The target is the putative acyl-CoA-binding protein of Hypsibius exemplaris.

Target sequence: MSVEEQFKTSAEQVKKLKSSPSDTELLELYSLYKQATIGDVNTDRPGMLYLKEKAKWDAWNGRKGLGKEQAQELYVKKVKELVEKNGLA

Starting nanobody, numbered sequentially along its chain: QVQLQESGGGLVQPGGSLRLSCAASGFTSIFSSMNWVRQAPEKGLEWVSAIDNDNGRTYYKDSVKGRFTVSRDNAKNTLYLQMNSLKPEDAAQYYCAKWLEIPPIYFDYRGQGTQVTVSS

A model of the two together, with the target as the first chain:
């Protein structure tokens, strides 16, 4: 199964986790997801009134330079860890 | 594990007031909002009010603005809905809901509900 196919499977599995990941885990997933699907951050940093959007942007920006396939691999690995820890519904 | 339990429903006359509570436990996230939704008999779920976890901003359905106030006590992890000037159309089962959204994840947790009845 290709890395891209594994990535798509993991993106569906994460929606079915039995319990919510922590904010740190959510940002790790989000940043890898954006890097895997879009690549490097391509928007301006949000202003201070947008706290959750700023946190999301900072996490994505922290992945700058990571290749899309490498981001897919890390995403798959992180989702597997969360599935083991949190269970699937 | 997210657990939500509503209380404070009851029978009131039109123009009366009630305060609903939602005891929340489990995970708290800046990517989530706490919501009040309601369902009248033979009707679908209707969103009523929300409070964001990141900024504490509040939102209301137009028909309840000025009459309802949503609030949260973070120390007690409790959501409140103060309902004033109640009308017959406000009668419904009221649910506390926690919505978490950060792509590609979307989670929707809901309690068992509490009944609000408005009758003259």
């Amino acid at each position: 199964m290709s890395v891209e196919e594994q990535f798509k499977t993991s993106a569906e599995q994460v929606k079915k986790l039995k319990s919510s990941p922590s904010d740190t885990e959510l940002l790790e997933l989000y940043s890898l997801y954006k890097q895997a699907t879009i690549g490097d951050v391509n928007t301006d940093r949000p202003g201070m009134l947008y706290l959750k959007e700023k946190a999301k942007w900072d996490a994505w920006n922290g992945r700058k330079g990571l290749g899309k396939e490498q981001a897919q691999e890390l995403y798959v690995k992180k989702v597997k860890e969360l599935v083991e820890k949190n269970g699937l519904a | 594990q997210v657990q939500l339990q509503e209380s404070g429903g009851g029978l009131v006359q039109p123009g009366g007031s009630l305060r609903l509570s939602c005891a929340a436990s489990g995970f708290t996230s800046i990517f989530s909002s706490m919501n009040w939704v309601r369902q009248a008999p033979e009707k679908g779920l209707e969103w009523v009010s929300a409070i964001d976890n990141d900024n504490g901003r509040t939102y209301y359905k137009d028909s309840v603005k000025g009459r309802f106030t949503v609030s949260r006590d973070n120390a007690k992890n409790t959501l409140y809905l103060q309902m004033n000037s109640l009308k017959p159309e406000d009668a419904a089962q009221y649910y506390c809901a926690k919505w978490l959204e950060i792509p590609p994840i979307y989670f929707d947790y809901r309690g068992q509900g509490t009944q609000v009845t408005v009758s003259s």

Every structure and binding change here is a computational prediction, not a measurement.

## Round 1

Does changing leucine 100 to isoleucine, glutamate 101 to serine and proline 103 to glycine in the binder's CDR3 loop leave predicted affinity intact?

Result: Yes, predicted affinity is about the same, and the starting design remains the template, the design to build on. Ile100 only grazes target Leu26, and Gly103 target Tyr30, where their predecessors sit snugly. Position 101 has no lasting contact either way. New contacts, such as binder Ile30 with target Leu51, may offset the losses.

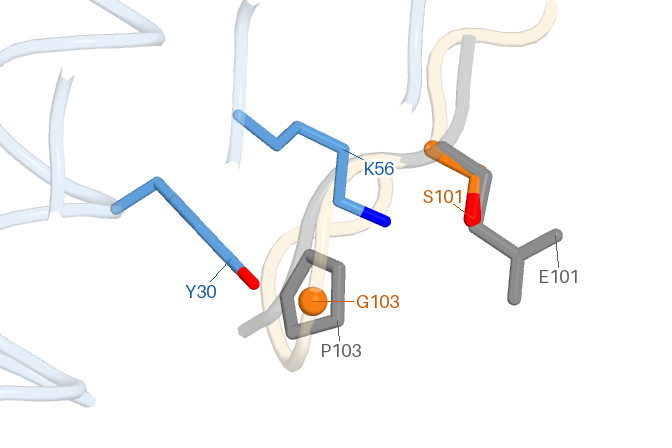
Proline 103 to glycine and glutamate 101 to serine, with old side chains gray, new ones orange, and target Tyr30 and Lys56 blue. Dashes in these pictures mark polar contacts in a single prediction; the discussion ignores those that don't recur across predictions.

## Round 2

Does changing the binder's isoleucine 105 to leucine and phenylalanine 107 to leucine bring stronger predicted binding than the template's?

Result: No, predicted binding weakens, and the template stays. The leucines keep the contacts with target Val14 and Lys15, but position 107 loses target Ser20, which binder Tyr109 now meets. The altered shapes may fit less well, though neither replacement can be blamed alone.

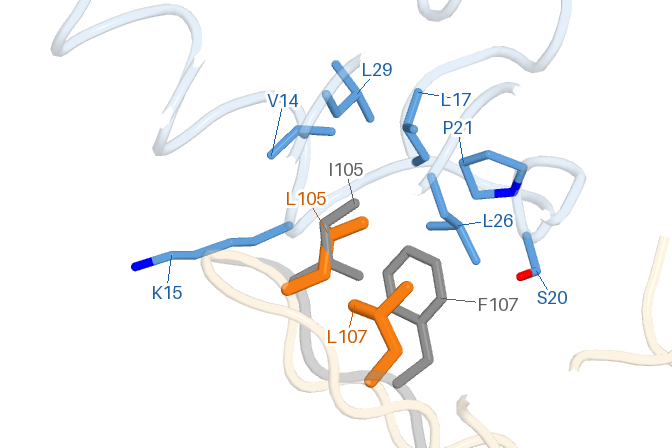
Phenylalanine 107 to leucine and isoleucine 105 to leucine, with target Val14, Lys15 and Ser20.

## Round 3

How does the binder fare with phenylalanine 31 to glutamine, aspartate 54 to arginine and proline 104 to leucine?

Result: It is predicted to underperform the template badly and is set aside. The model finds no reliable placement for it. In the template, binder Phe31 in CDR1 nestles among target Asp23, Leu26, Leu27, Lys52 and Lys56. Polar glutamine probably suits those leucines and lysine stems poorly, while Arg54 could repel target Lys52.

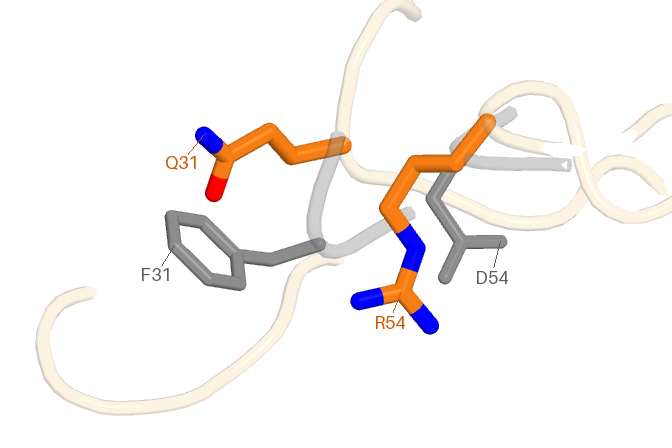
Phenylalanine 31 to glutamine and aspartate 54 to arginine, with the old binder laid onto the new pose and no target residue near enough to draw.

## Round 4

Does changing the binder's threonine 28 to lysine, phenylalanine 31 to arginine and aspartate 54 to tyrosine tighten or loosen the modelled complex?

Result: It loosens the modelled complex greatly, so the template stands. The pose is too uncertain to read new contacts. Plausibly, losing the Phe31 ring is costly, as is making the binder more positive near target Lys52 and Lys56.

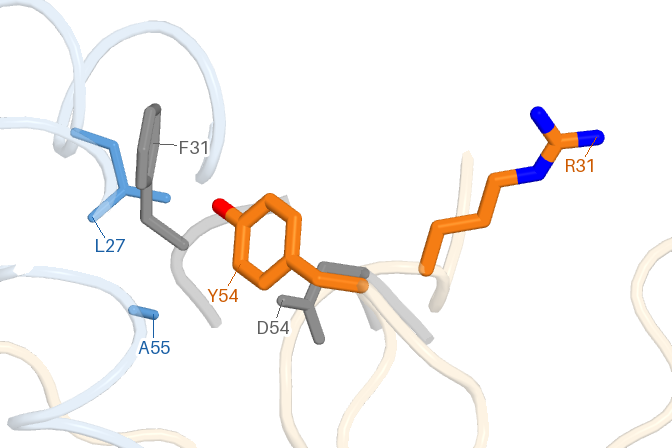
Phenylalanine 31 to arginine and aspartate 54 to tyrosine, with the old binder overlaid on the new pose and target Leu27 and Ala55 shown.

## Round 5

Is the binder's predicted affinity unchanged after leucine 100 to isoleucine, tyrosine 106 to alanine and phenylalanine 107 to leucine?

Result: No, predicted affinity actually rises slightly, and this becomes the template. Ile100 keeps target Leu26 and adds Ser20, while Ala106 brushes target Lys15. Leu107 holds that lysine but gives up Ser20. Binder Tyr109 gains a hydrogen bond to the target's Leu17 backbone and rests against its Lys18. Removing aromatic bulk may let Tyr109 settle onto this target loop.

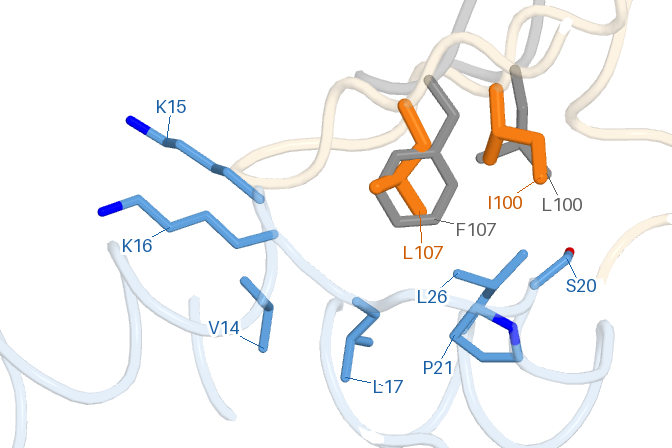
Phenylalanine 107 to leucine and leucine 100 to isoleucine, with target Lys15, Leu17, Ser20 and Leu26.

## Round 6

Does changing the binder's aspartate 52 to glutamate and proline 104 to aspartate strengthen predicted binding?

Result: No, predicted binding weakens sharply, and neither replacement is kept. In the template, binder Asp52 has no stable target contact, while Pro104 lies against target Tyr33. The variant has no dependable pose, so contacts cannot show which replacement does the harm.

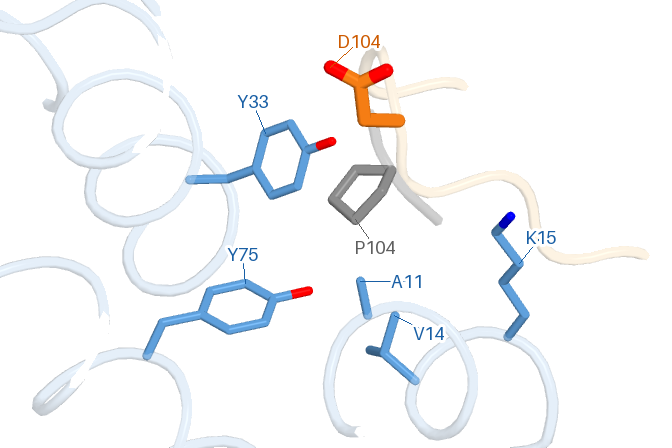
Proline 104 to aspartate, with target Val14, Lys15, Tyr33 and Tyr75.

## Round 7

How does the binder compare with the template after serine 32 to alanine, proline 103 to glycine and proline 104 to aspartate?

Result: It probably matches the template in predicted binding and is not adopted. Asp104 lies against target Tyr33 and hydrogen-bonds to it, Gly103 only skims target Tyr30, and Ala32 makes no lasting contact. Aspartate can therefore be tolerated at 104, perhaps because a neighbouring glycine lets the loop adjust.

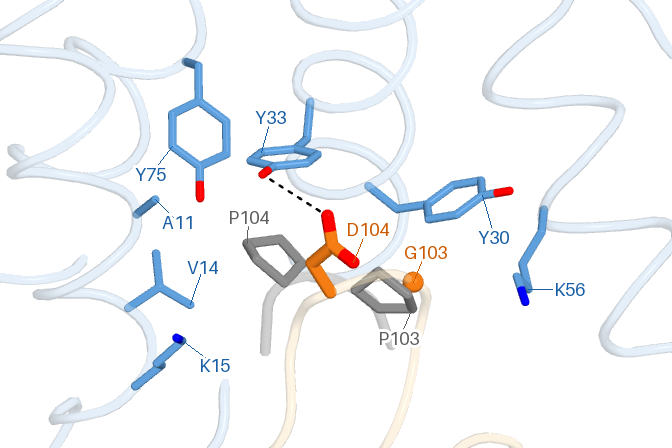
Proline 104 to aspartate and proline 103 to glycine, with target Tyr30, Tyr33 and Lys56.

## Round 8

In the model, does changing the binder's proline 103 to methionine and proline 104 to serine tighten or loosen the complex?

Result: It loosens the modelled complex considerably, and the template stays. Met103 reaches beyond target Tyr30 to Tyr33 and Lys34, but Ser104 scarcely meets Tyr33. Extra contact at 103 apparently cannot make up for weaker packing at 104 or a change in loop shape.

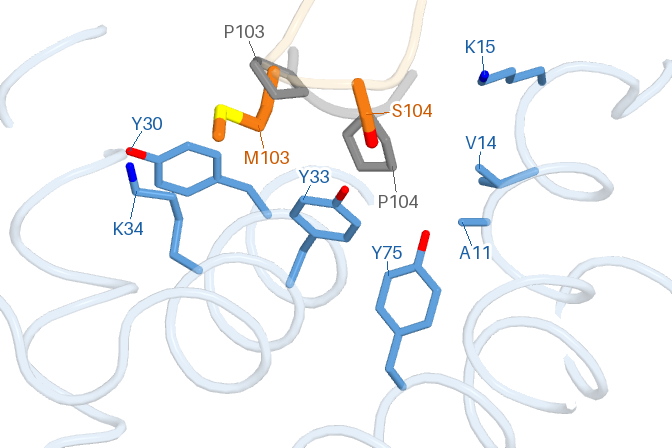
Proline 103 to methionine and proline 104 to serine, with target Tyr30, Tyr33 and Lys34.

## Round 9

Does changing proline 103 to glycine and aspartate 108 to serine leave the binder's predicted affinity as it is?

Result: No, predicted affinity edges up, and both replacements enter the template. Gly103 trades proline's packing against target Tyr30 for a light touch on Tyr30 and Lys56. Position 108 has no steady partner before or after. These contacts do not explain the small gain.

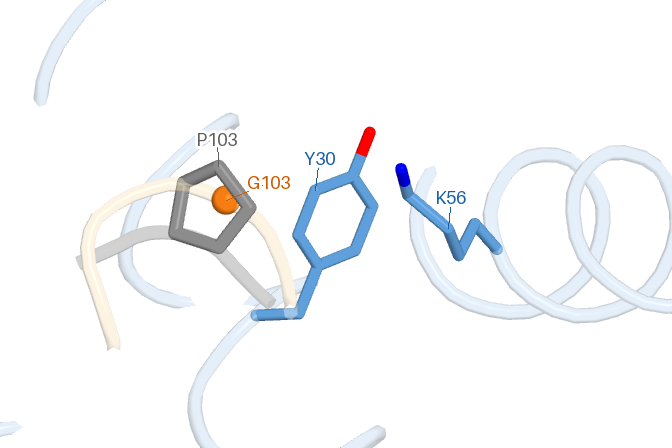
Proline 103 to glycine, with target Tyr30 and Lys56.

## Round 10

Does changing the binder's proline 104 to glutamate and isoleucine 105 to leucine bring stronger predicted binding?

Result: No, predicted binding roughly matches that of the template, which is retained. Glu104 preserves the contact with target Tyr33. Leu105 keeps target Val14 but exchanges Leu26 and Leu29 for Lys15, suggesting that isoleucine's branching better reaches that hydrophobic patch.

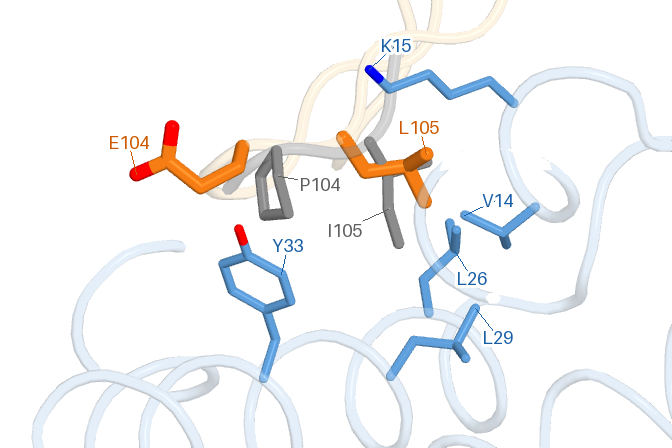
Isoleucine 105 to leucine and proline 104 to glutamate, with target Val14, Lys15, Leu26, Leu29 and Tyr33.

## Round 11

How does changing phenylalanine 31 to tyrosine and proline 104 to tyrosine affect the binder?

Result: It is predicted to fall far short of the template and is dropped. Both tyrosines keep their predecessors' target partners, and new hydrogen bonds appear elsewhere, though binder Ile105 loses target Leu26 and binder Val2 loses target Ser19. The contacts hardly explain so large a fall. A poorly accommodated hydroxyl at 31 or excess bulk at 104 might.

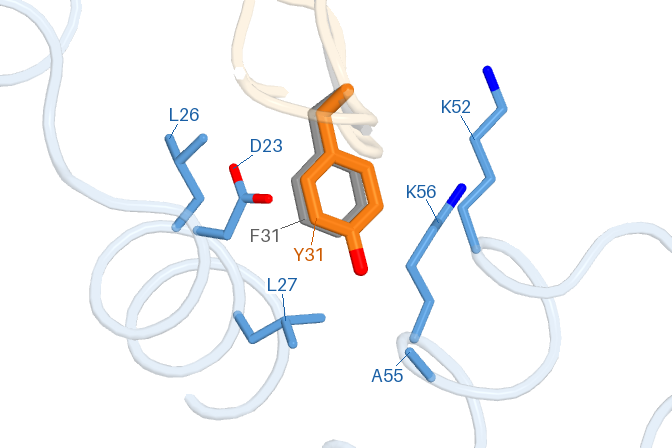
Phenylalanine 31 to tyrosine, with target Asp23, Leu26, Leu27, Lys52 and Lys56.

## Round 12

Does the modelled complex tighten or loosen on changing the binder's phenylalanine 31 to tryptophan, proline 104 to valine and tyrosine 109 to serine?

Result: The modelled complex loosens greatly, leaving the template in place. No trustworthy pose emerges. The template's Tyr109 hydrogen-bonds to the backbone of target Leu17, Ser19 and Ser20, which serine is probably too short to do. Tryptophan may also crowd the site that Phe31 fills.

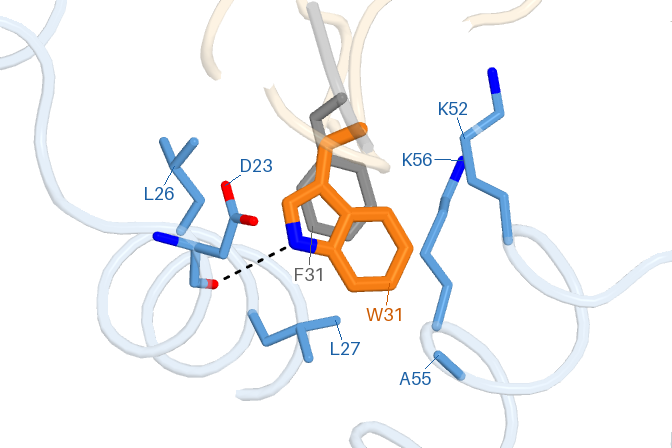
Phenylalanine 31 to tryptophan, with target Asp23, Leu26, Leu27, Lys52 and Lys56.

## Round 13

Does the binder's predicted affinity hold steady with serine 32 to alanine and proline 104 to glutamate?

Result: No, predicted affinity increases, making this the template. Position 32 still has no lasting target contact, and Glu104 rests against target Tyr33 as proline does, so the contacts leave the gain unexplained. Ala32 may help shape CDR1, or glutamate may offer a benefit that Leu105 masks in round 10.

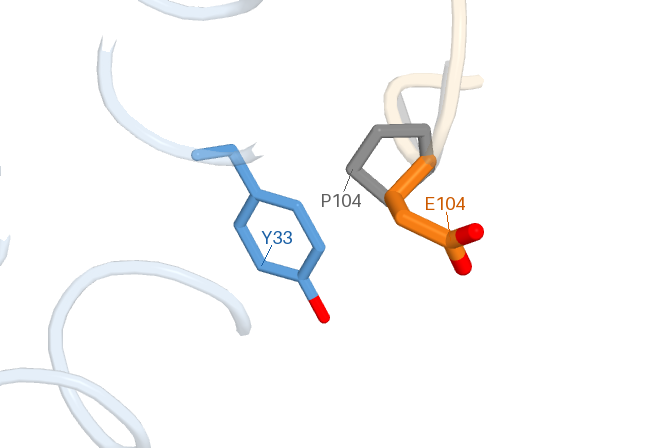
Proline 104 to glutamate, with target Tyr33.

## Round 14

Does changing the binder's isoleucine 100 to phenylalanine, glutamate 104 to leucine and tyrosine 109 to tryptophan strengthen predicted binding?

Result: No, predicted binding is much weaker, and the template stands. The variant cannot be placed with confidence. Phenylalanine may be too bulky where Ile100 meets target Leu26, leucine removes the charge beside target Tyr33, and tryptophan lacks the hydroxyl that tyrosine can offer the target's backbone.

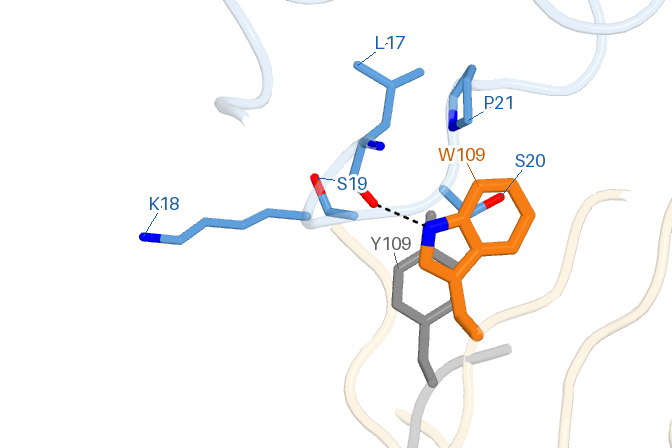
Tyrosine 109 to tryptophan, with the target loop from Leu17 to Pro21.

## What the predictions favor

The best design comes from round 13 and is predicted to bind far better than the start, with a confidently modelled interface. It carries Ala32, Ile100, Gly103, Glu104, Ala106, Leu107 and Ser108.

Final sequence: QVQLQESGGGLVQPGGSLRLSCAASGFTSIFASMNWVRQAPEKGLEWVSAIDNDNGRTYYKDSVKGRFTVSRDNAKNTLYLQMNSLKPEDAAQYYCAKWIEIGEIALSYRGQGTQVTVSS

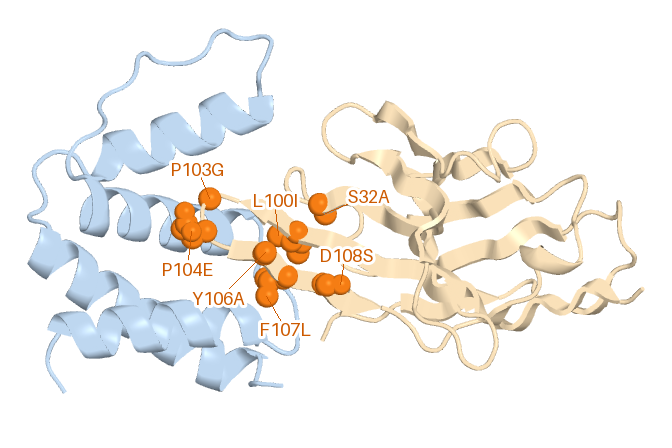
The whole final complex, with the target pale blue, the binder pale orange and side chains that differ from the start as orange spheres.

So what does this target want? The predictions favor well-fitted hydrophobic side chains against its helices. Binder Phe31 sits among the target's leucines and lysines, binder isoleucines 100, 102 and 105 gather around target Leu26, and binder Leu107 meets target Lys15.

They also favor polar partners around that core. Binder Tyr109 hydrogen-bonds to the target's loop backbone and binder Ser29 to target Asp23, while binder Asp54 forms a salt bridge with target Lys52. Beside target Tyr30 and Tyr33, glycine at binder position 103 with glutamate at 104 does well.

Because the replacements come in groups, the cautions are inferences. The predictions argue against replacing the binder's Phe31, even with another aromatic, and against giving up its Asp54 or Tyr109. They also discourage extra bulk at 100 or 103, and leucine, valine, tyrosine or serine at 104.